Researcher: A phenylalanine on one of the target's helices stands out at this site, with the binder gathered around its ring. The target is the bacterial sporulation initiation inhibitor protein Soj, and the binder is a 69-residue minibinder.

Target sequence: MIIAISNQKGGVGKTTTTHNLGVELAANNKRVLEVDADGQSSLTISFGKEPFDFEHSICDILKRDPIGIEECIYNIKDNLDIIPSNLFLASMELELTGRTAREQVLDRALKKVEANYDYILIDCPPQLSILTLNALAAADKVLIPCQPTYLSYRGLEQLENTINDIRELVNPELEIMGVIATLYKVRVKDQNEILGLLQEKYNVIGIIRETSEAVKGIYDGLAVVERNPKLPISQEYKKIAEYIMSNF

Starting binder: SSRRPGELLNPEEKYERTKELLPEYIEWAKDFIEEHKAAGDSPENQADIAQAEQLLAQYQKALAANLAQ

Structure prediction before any mutation:
Amino acid sequence: MIIAISNQKGGVGKTTTTHNLGVELAANNKRVLEVDADGQSSLTISFGKEPFDFEHSICDILKRDPIGIEECIYNIKDNLDIIPSNLFLASMELELTGRTAREQVLDRALKKVEANYDYILIDCPPQLSILTLNALAAADKVLIPCQPTYLSYRGLEQLENTINDIRELVNPELEIMGVIATLYKVRVKDQNEILGLLQEKYNVIGIIRETSEAVKGIYDGLAVVERNPKLPISQEYKKIAEYIMSNF
Amino acid sequence: SSRRPGELLNPEEKYERTKELLPEYIEWAKDFIEEHKAAGDSPENQADIAQAEQLLAQYQKALAANLAQ
């Protein structure tokens, strides 16, 4: 199962979601690969690593003369592997623009190792770029972290249009798994109203309140589900992981 | 698990790897800019050139910082 973690708006808890879900799935004896498809390397850094701790990265998969994808995969924890990113990914984004079948480069590489994993999670960039298109072309499902604010909700239309375009052109099986309402402020009336709109239009599979605990101690490379498993945010990620394992 | 443990670069290997990669991406950016300038003036082409010029400047600055130690 390949899941693209995508939203066109940054700062919506996309990388926190990818990190925590991957760790929780791996803790449940699932074989997990996490792919960092963002030039800021936020997913790579969230595991307590520097981008250049790794000899190879997603850049080596995307270039015209690629290195075998297995050389770009690193074991980080029991049952959890990563394909890291670095600052050169912005150059690979430009390189892809001029290629034949430029949306399918990542899918072709992932097919070589897909059978080794129960779940592959792709942490998409915050923009609807060629890298996001590559993730959507490879994915079976899209999981959408979305803050329940007006601007974030409006931005979903653009993401939906991109998903529909990819479905028509290259990936007819692509489906939205659901929405995770993130950074939710319970006492903000406008957010409560937008959360209601999300629940009417989408399958909202989780609601994650805003908390400083989500970023506390990130330097040790531990997800919040590992540092503080009893916190409400950790329990919500556990429920989302159980939903994924039960249904997909 | 069928996966071997990840192998990380030590500090000296990281330094050498970035010194190896930066010149390669600098040359890539210069070639990209030259080829796209020769290809015409479409808005998409101009945007790609501008982005590549920004990346080139970033890589050149990073390389200079590494050599100035």

How do they meet?

Modeller: All structures and outcomes here are computational estimates, not measurements. That ring is the target's Phe88. Both binder helices lie against the target's stretch from Leu87 to Glu95, while the binder's opening loop and first helix meet a target loop around Phe52 and Asp53.

Researcher: The first round changes the binder's Leu9 to Glu and Asp48 to Ser. What happens?

Modeller: The pair ranks worse, and the starting design remains the parent sequence. Leu9 lies along the target's Asp53, Phe54 and Glu55, with a backbone hydrogen bond to Asp53. Glu9 keeps none of this, Ser48 only grazes the target's Leu94, and the pose shifts. Repulsion from the acidic loop is plausible, but neither substitution is isolated.

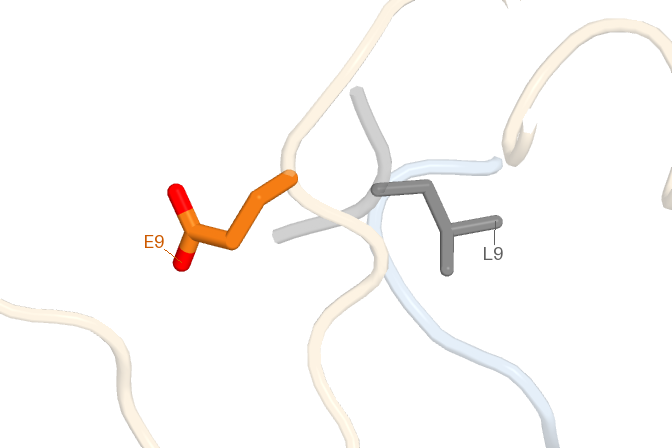
Leu9 to Glu, with the old binder overlaid on the new pose; close-ups show old side chains gray, new ones orange and target residues blue, though none is near enough here. Dashes in these pictures mark polar contacts in a single prediction; the text counts only contacts that most of the models share.

Researcher: What about Leu22 to Phe with Asp48 to Lys?

Modeller: Predicted affinity increases, and this becomes the parent sequence. In the first helix, Leu22 reaches only the target's Phe88, whereas Phe22 also meets Phe52 and Leu87. Lys48, in the second helix, has less contact with the target's Leu94 than Asp48 does. The ring may help by joining two hydrophobic patches, though the credit belongs to the pair.

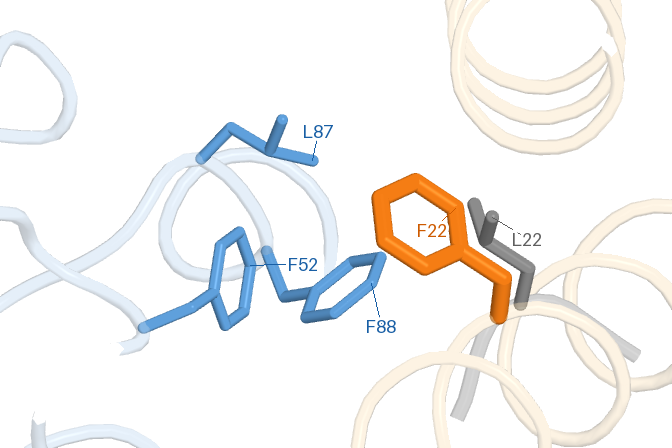
Leu22 to Phe, with the target's Phe52, Leu87 and Phe88.

Researcher: And Glu7 to Asp, in the binder's loop?

Modeller: The ranking holds level, so Glu7 stays. Either acid merely brushes the target's Tyr74, leaving little for a shorter side chain to lose.

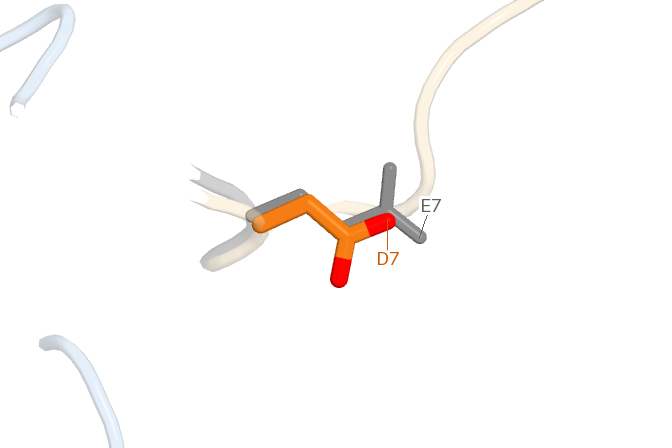
Glu7 to Asp, with no target residue near enough to draw.

Researcher: How does Phe32 to Leu fare in the first helix?

Modeller: It ranks about the same and is not kept. Phe32 rests against the target's Leu94, which Leu32 scarcely reaches, suggesting that this contact adds little.

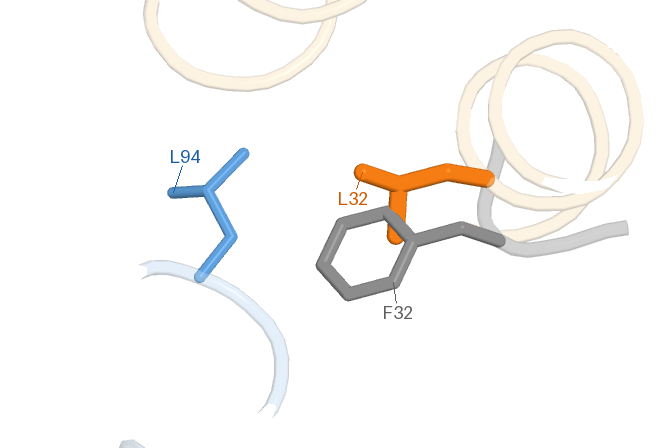
Phe32 to Leu, beside the target's Leu94.

Researcher: What does Ala52 to Tyr do in the second helix?

Modeller: It brings a predicted loss, so Ala52 stays. Tyrosine makes fuller contact with the target's Leu94, but the binder's Phe32 loses that partner, and its Trp28, though now resting against the target's Glu95, loses the hydrogen bond to it. The added bulk probably disturbs its neighbours.

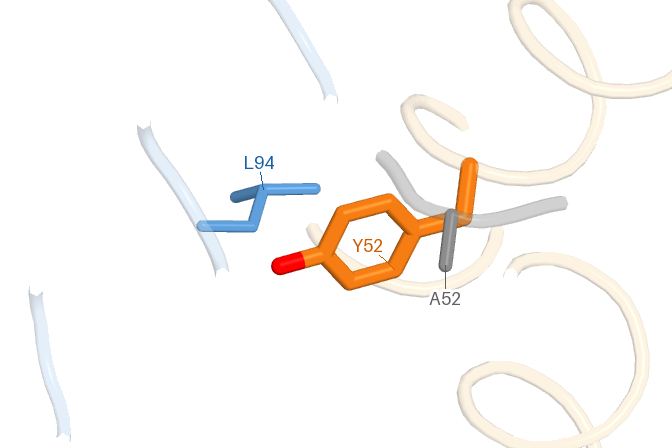
Ala52 to Tyr, beside the target's Leu94.

Researcher: Next, Pro5 to Ala together with Leu21 to Phe?

Modeller: That ranks lower and is dropped. Loop position 5 has no lasting target contact either way, and Phe21 meets the target's Phe88 just as Leu21 does. The contacts explain neither the loss nor which substitution causes it.

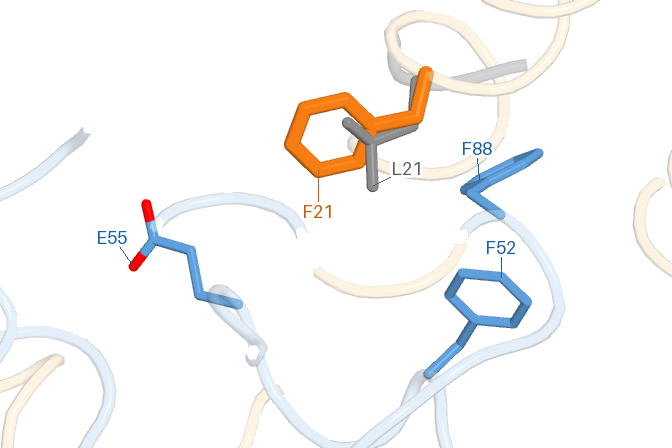
Leu21 to Phe, with the target's Phe52, Glu55 and Phe88.

Researcher: And Pro23 to Glu, in the first helix?

Modeller: A predicted gain, which is carried into the parent sequence. Neither residue holds on to the target, but the binder's neighbouring Glu24 gains a salt bridge to the target's Lys63. Proline lacks the backbone hydrogen that a helix uses for bonding, so replacing it may steady this helix.

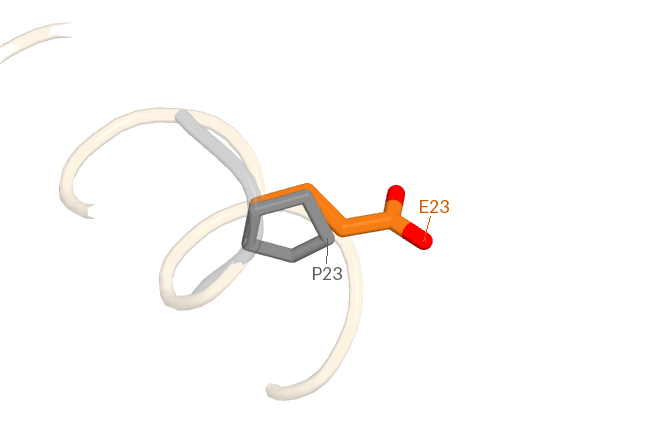
Pro23 to Glu, with no target residue close enough to show.

Researcher: What follows from Ala47 to Gln?

Modeller: Predicted affinity is essentially unchanged, and Ala47 stays. This second-helix position has no persistent target contact with either side chain.

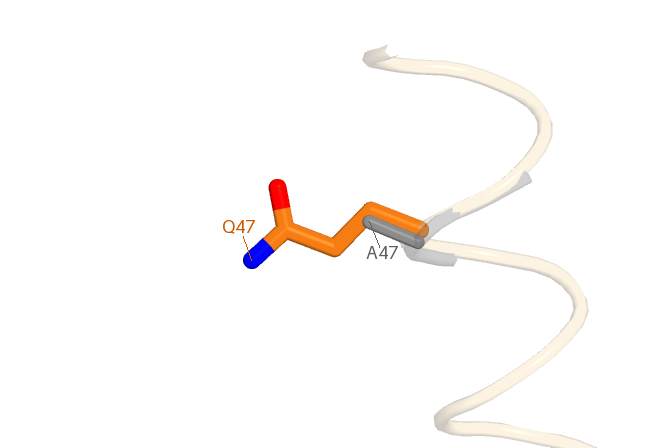
Ala47 to Gln, with no target residue in drawing range.

Researcher: How about Ser2 to Pro with Glu24 to Ser?

Modeller: They rank level with the parent sequence, which stands. Position 2 stays free of the target, while Ser24 gives up the salt bridge to the target's Lys63. That bridge therefore seems dispensable, and is a doubtful explanation for the gain from Glu23.

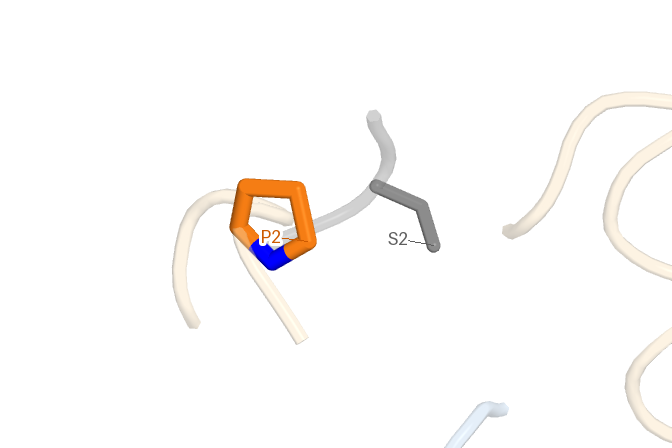
Ser2 to Pro, with the old binder overlaid on the new pose and no target residue near enough to draw.

Researcher: What comes of Tyr25 to Val and Leu55 to Phe, one in each helix?

Modeller: A large predicted loss, and both are discarded. Tyr25 spans the target's Phe88, Ser91 and Met92, but Val25 reaches only Phe88. Phe55 keeps leucine's contacts with the target's Ala90 and Ser91 and adds Leu94. The binder's Phe22 also loses the target's Leu87, and the Lys63 bridge goes. A gap at position 25, crowding at 55, or both could be responsible.

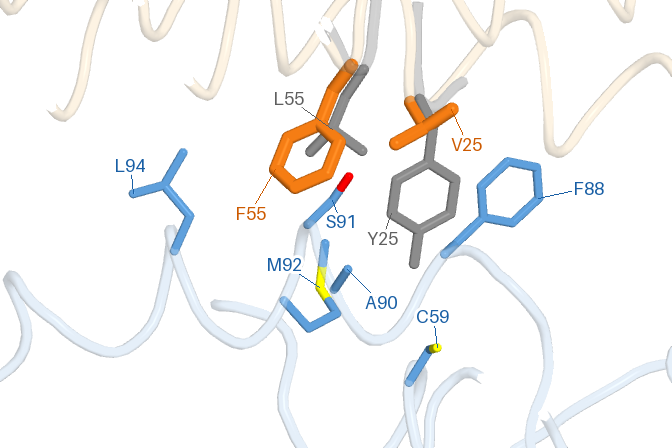
Tyr25 to Val and Leu55 to Phe, with target residues including Phe88, Ala90, Ser91, Met92 and Leu94.

Researcher: Back in the loop, what about Gly6 to Asn?

Modeller: The ranking hardly moves, so Gly6 remains. Glycine skims the target's Ile73 and Tyr74. Asparagine hydrogen-bonds to the target's backbone at Glu70 and Ile73 and lies against Glu71 and Tyr74. Such exposed bonds may do little more than replace bonds to water.

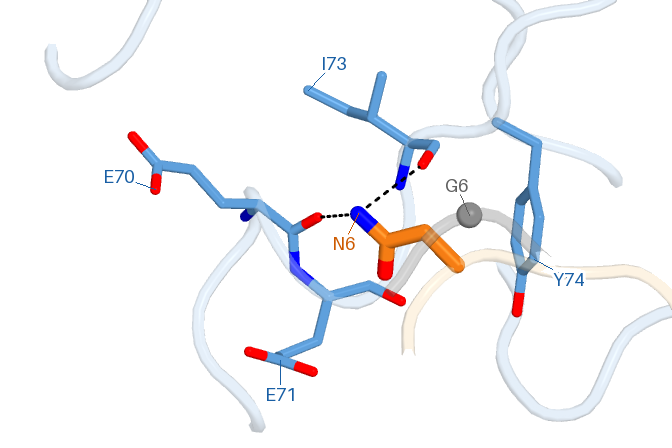
Gly6 to Asn, with the target's Glu70, Glu71, Ile73 and Tyr74.

Researcher: And Glu7 to Lys with Leu21 to Gln?

Modeller: There is no clear predicted change, and neither is kept. Position 7 trades its faint touch on the target's Tyr74 for contact and a backbone hydrogen bond with Glu55, as nearby contacts rearrange. Leu21, which by now touches the target's Phe52 as well as Phe88, gives way to a glutamine that keeps only Phe88. Gains and losses may cancel.

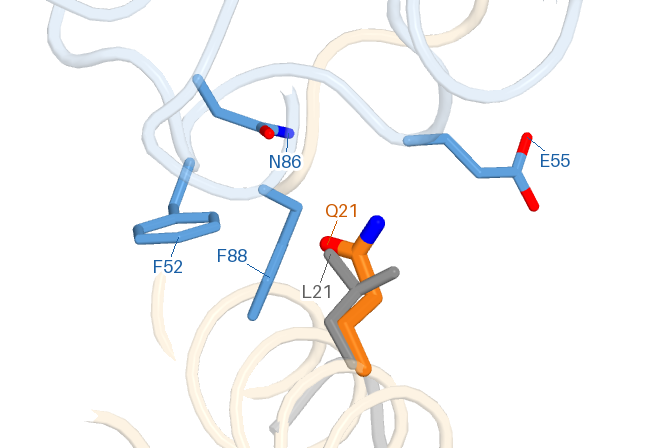
Leu21 to Gln, with the target's Phe52, Glu55, Asn86 and Phe88.

Researcher: What does Tyr59 to Val do in the second helix?

Modeller: Predicted affinity decreases sharply, so Tyr59 stays. Its ring lies against the target's Leu87 and Phe88, and it hydrogen-bonds to Ser91. Valine, short and without a hydroxyl, retains only Phe88. The binder's Phe22, Glu24 and Tyr25 also lose the target's Leu87, Lys63 and Met92 respectively, suggesting that this tyrosine supports the wider interface.

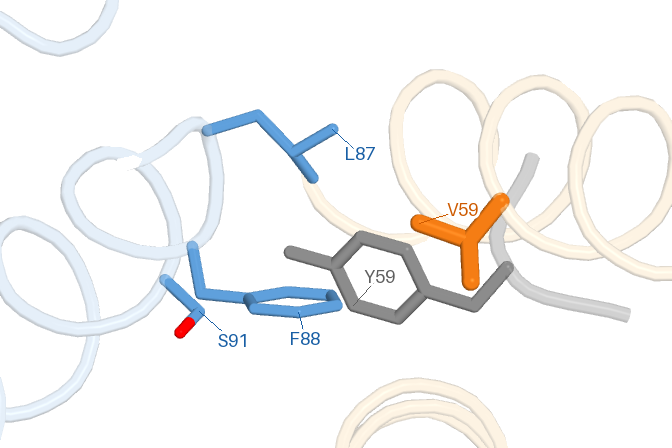
Tyr59 to Val, with the target's Leu87, Phe88 and Ser91.

Researcher: And Lys14 to Tyr, in the first helix?

Modeller: It ranks lower and is set aside. Lys14 forms salt bridges with the target's Glu50 and Asp53 while leaning on Phe52. Tyrosine touches Phe52 and Asp53 but has no positive charge, which this acidic patch appears to prefer.

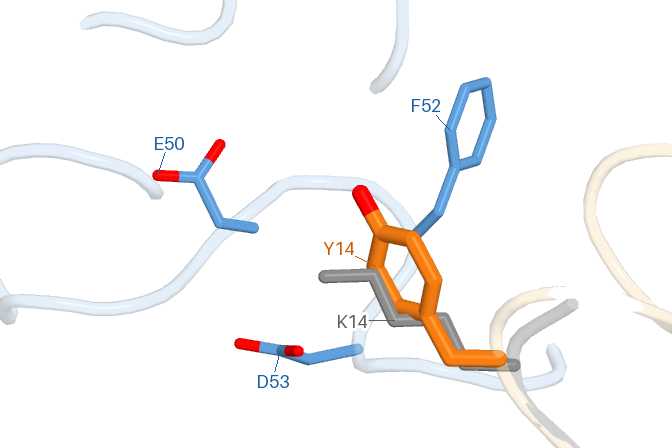
Lys14 to Tyr, with the target's Glu50, Phe52 and Asp53.

Researcher: What about Arg17 to Pro, in the same helix?

Modeller: It ranks far worse, and Arg17 stays. Arginine lies along the target's Glu55 and hydrogen-bonds to its backbone. With proline, the binder has no reliably predicted placement. Losing that bond and distorting the helix could both contribute.

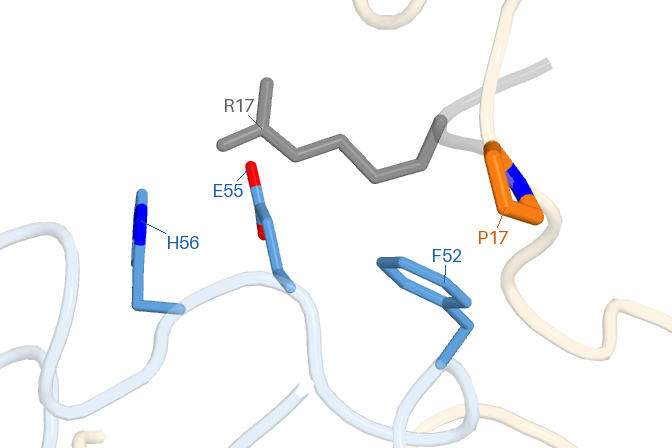
Arg17 to Pro, with the target's Phe52, Glu55 and His56.

Researcher: Which design comes out best overall?

Modeller: The one carrying Leu22 to Phe, Pro23 to Glu and Asp48 to Lys. It ranks far higher than the start, with a confidently predicted interface.

Final binder: SSRRPGELLNPEEKYERTKELFEEYIEWAKDFIEEHKAAGDSPENQAKIAQAEQLLAQYQKALAANLAQ

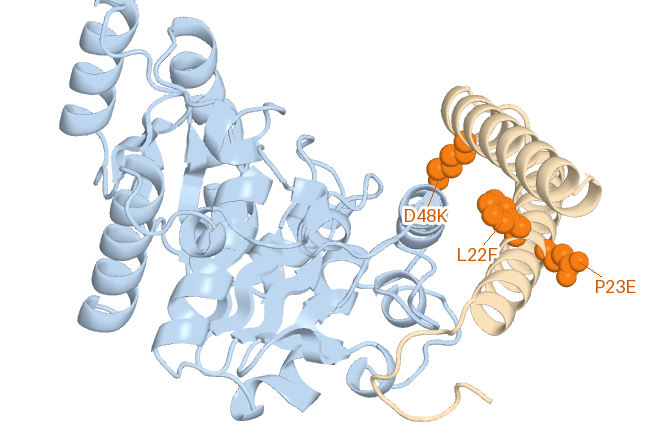
The final complex, with the target pale blue, the binder pale orange and the side chains that differ from the start as orange spheres.

Researcher: So what does this target want from a binder?

Modeller: The predictions favor an aromatic cluster around the target's Phe88. The clearest case is the binder's Tyr59, which also bonds to the target's Ser91. Binder Phe22, linking to the target's Phe52 and Leu87, and Tyr25, reaching its Met92, have support only from paired substitutions. Along the target's acidic loop, the favored binder residues are positively charged Lys14 and Arg17, and probably hydrophobic Leu9.

They also favor glutamate over proline at binder position 23, and a small side chain at 52. Avoid proline at 17, valine at 59, and the combination of a smaller residue at 25 with a bulkier one at 55. Extra contacts from the binder's opening loop bring no evident predicted gain.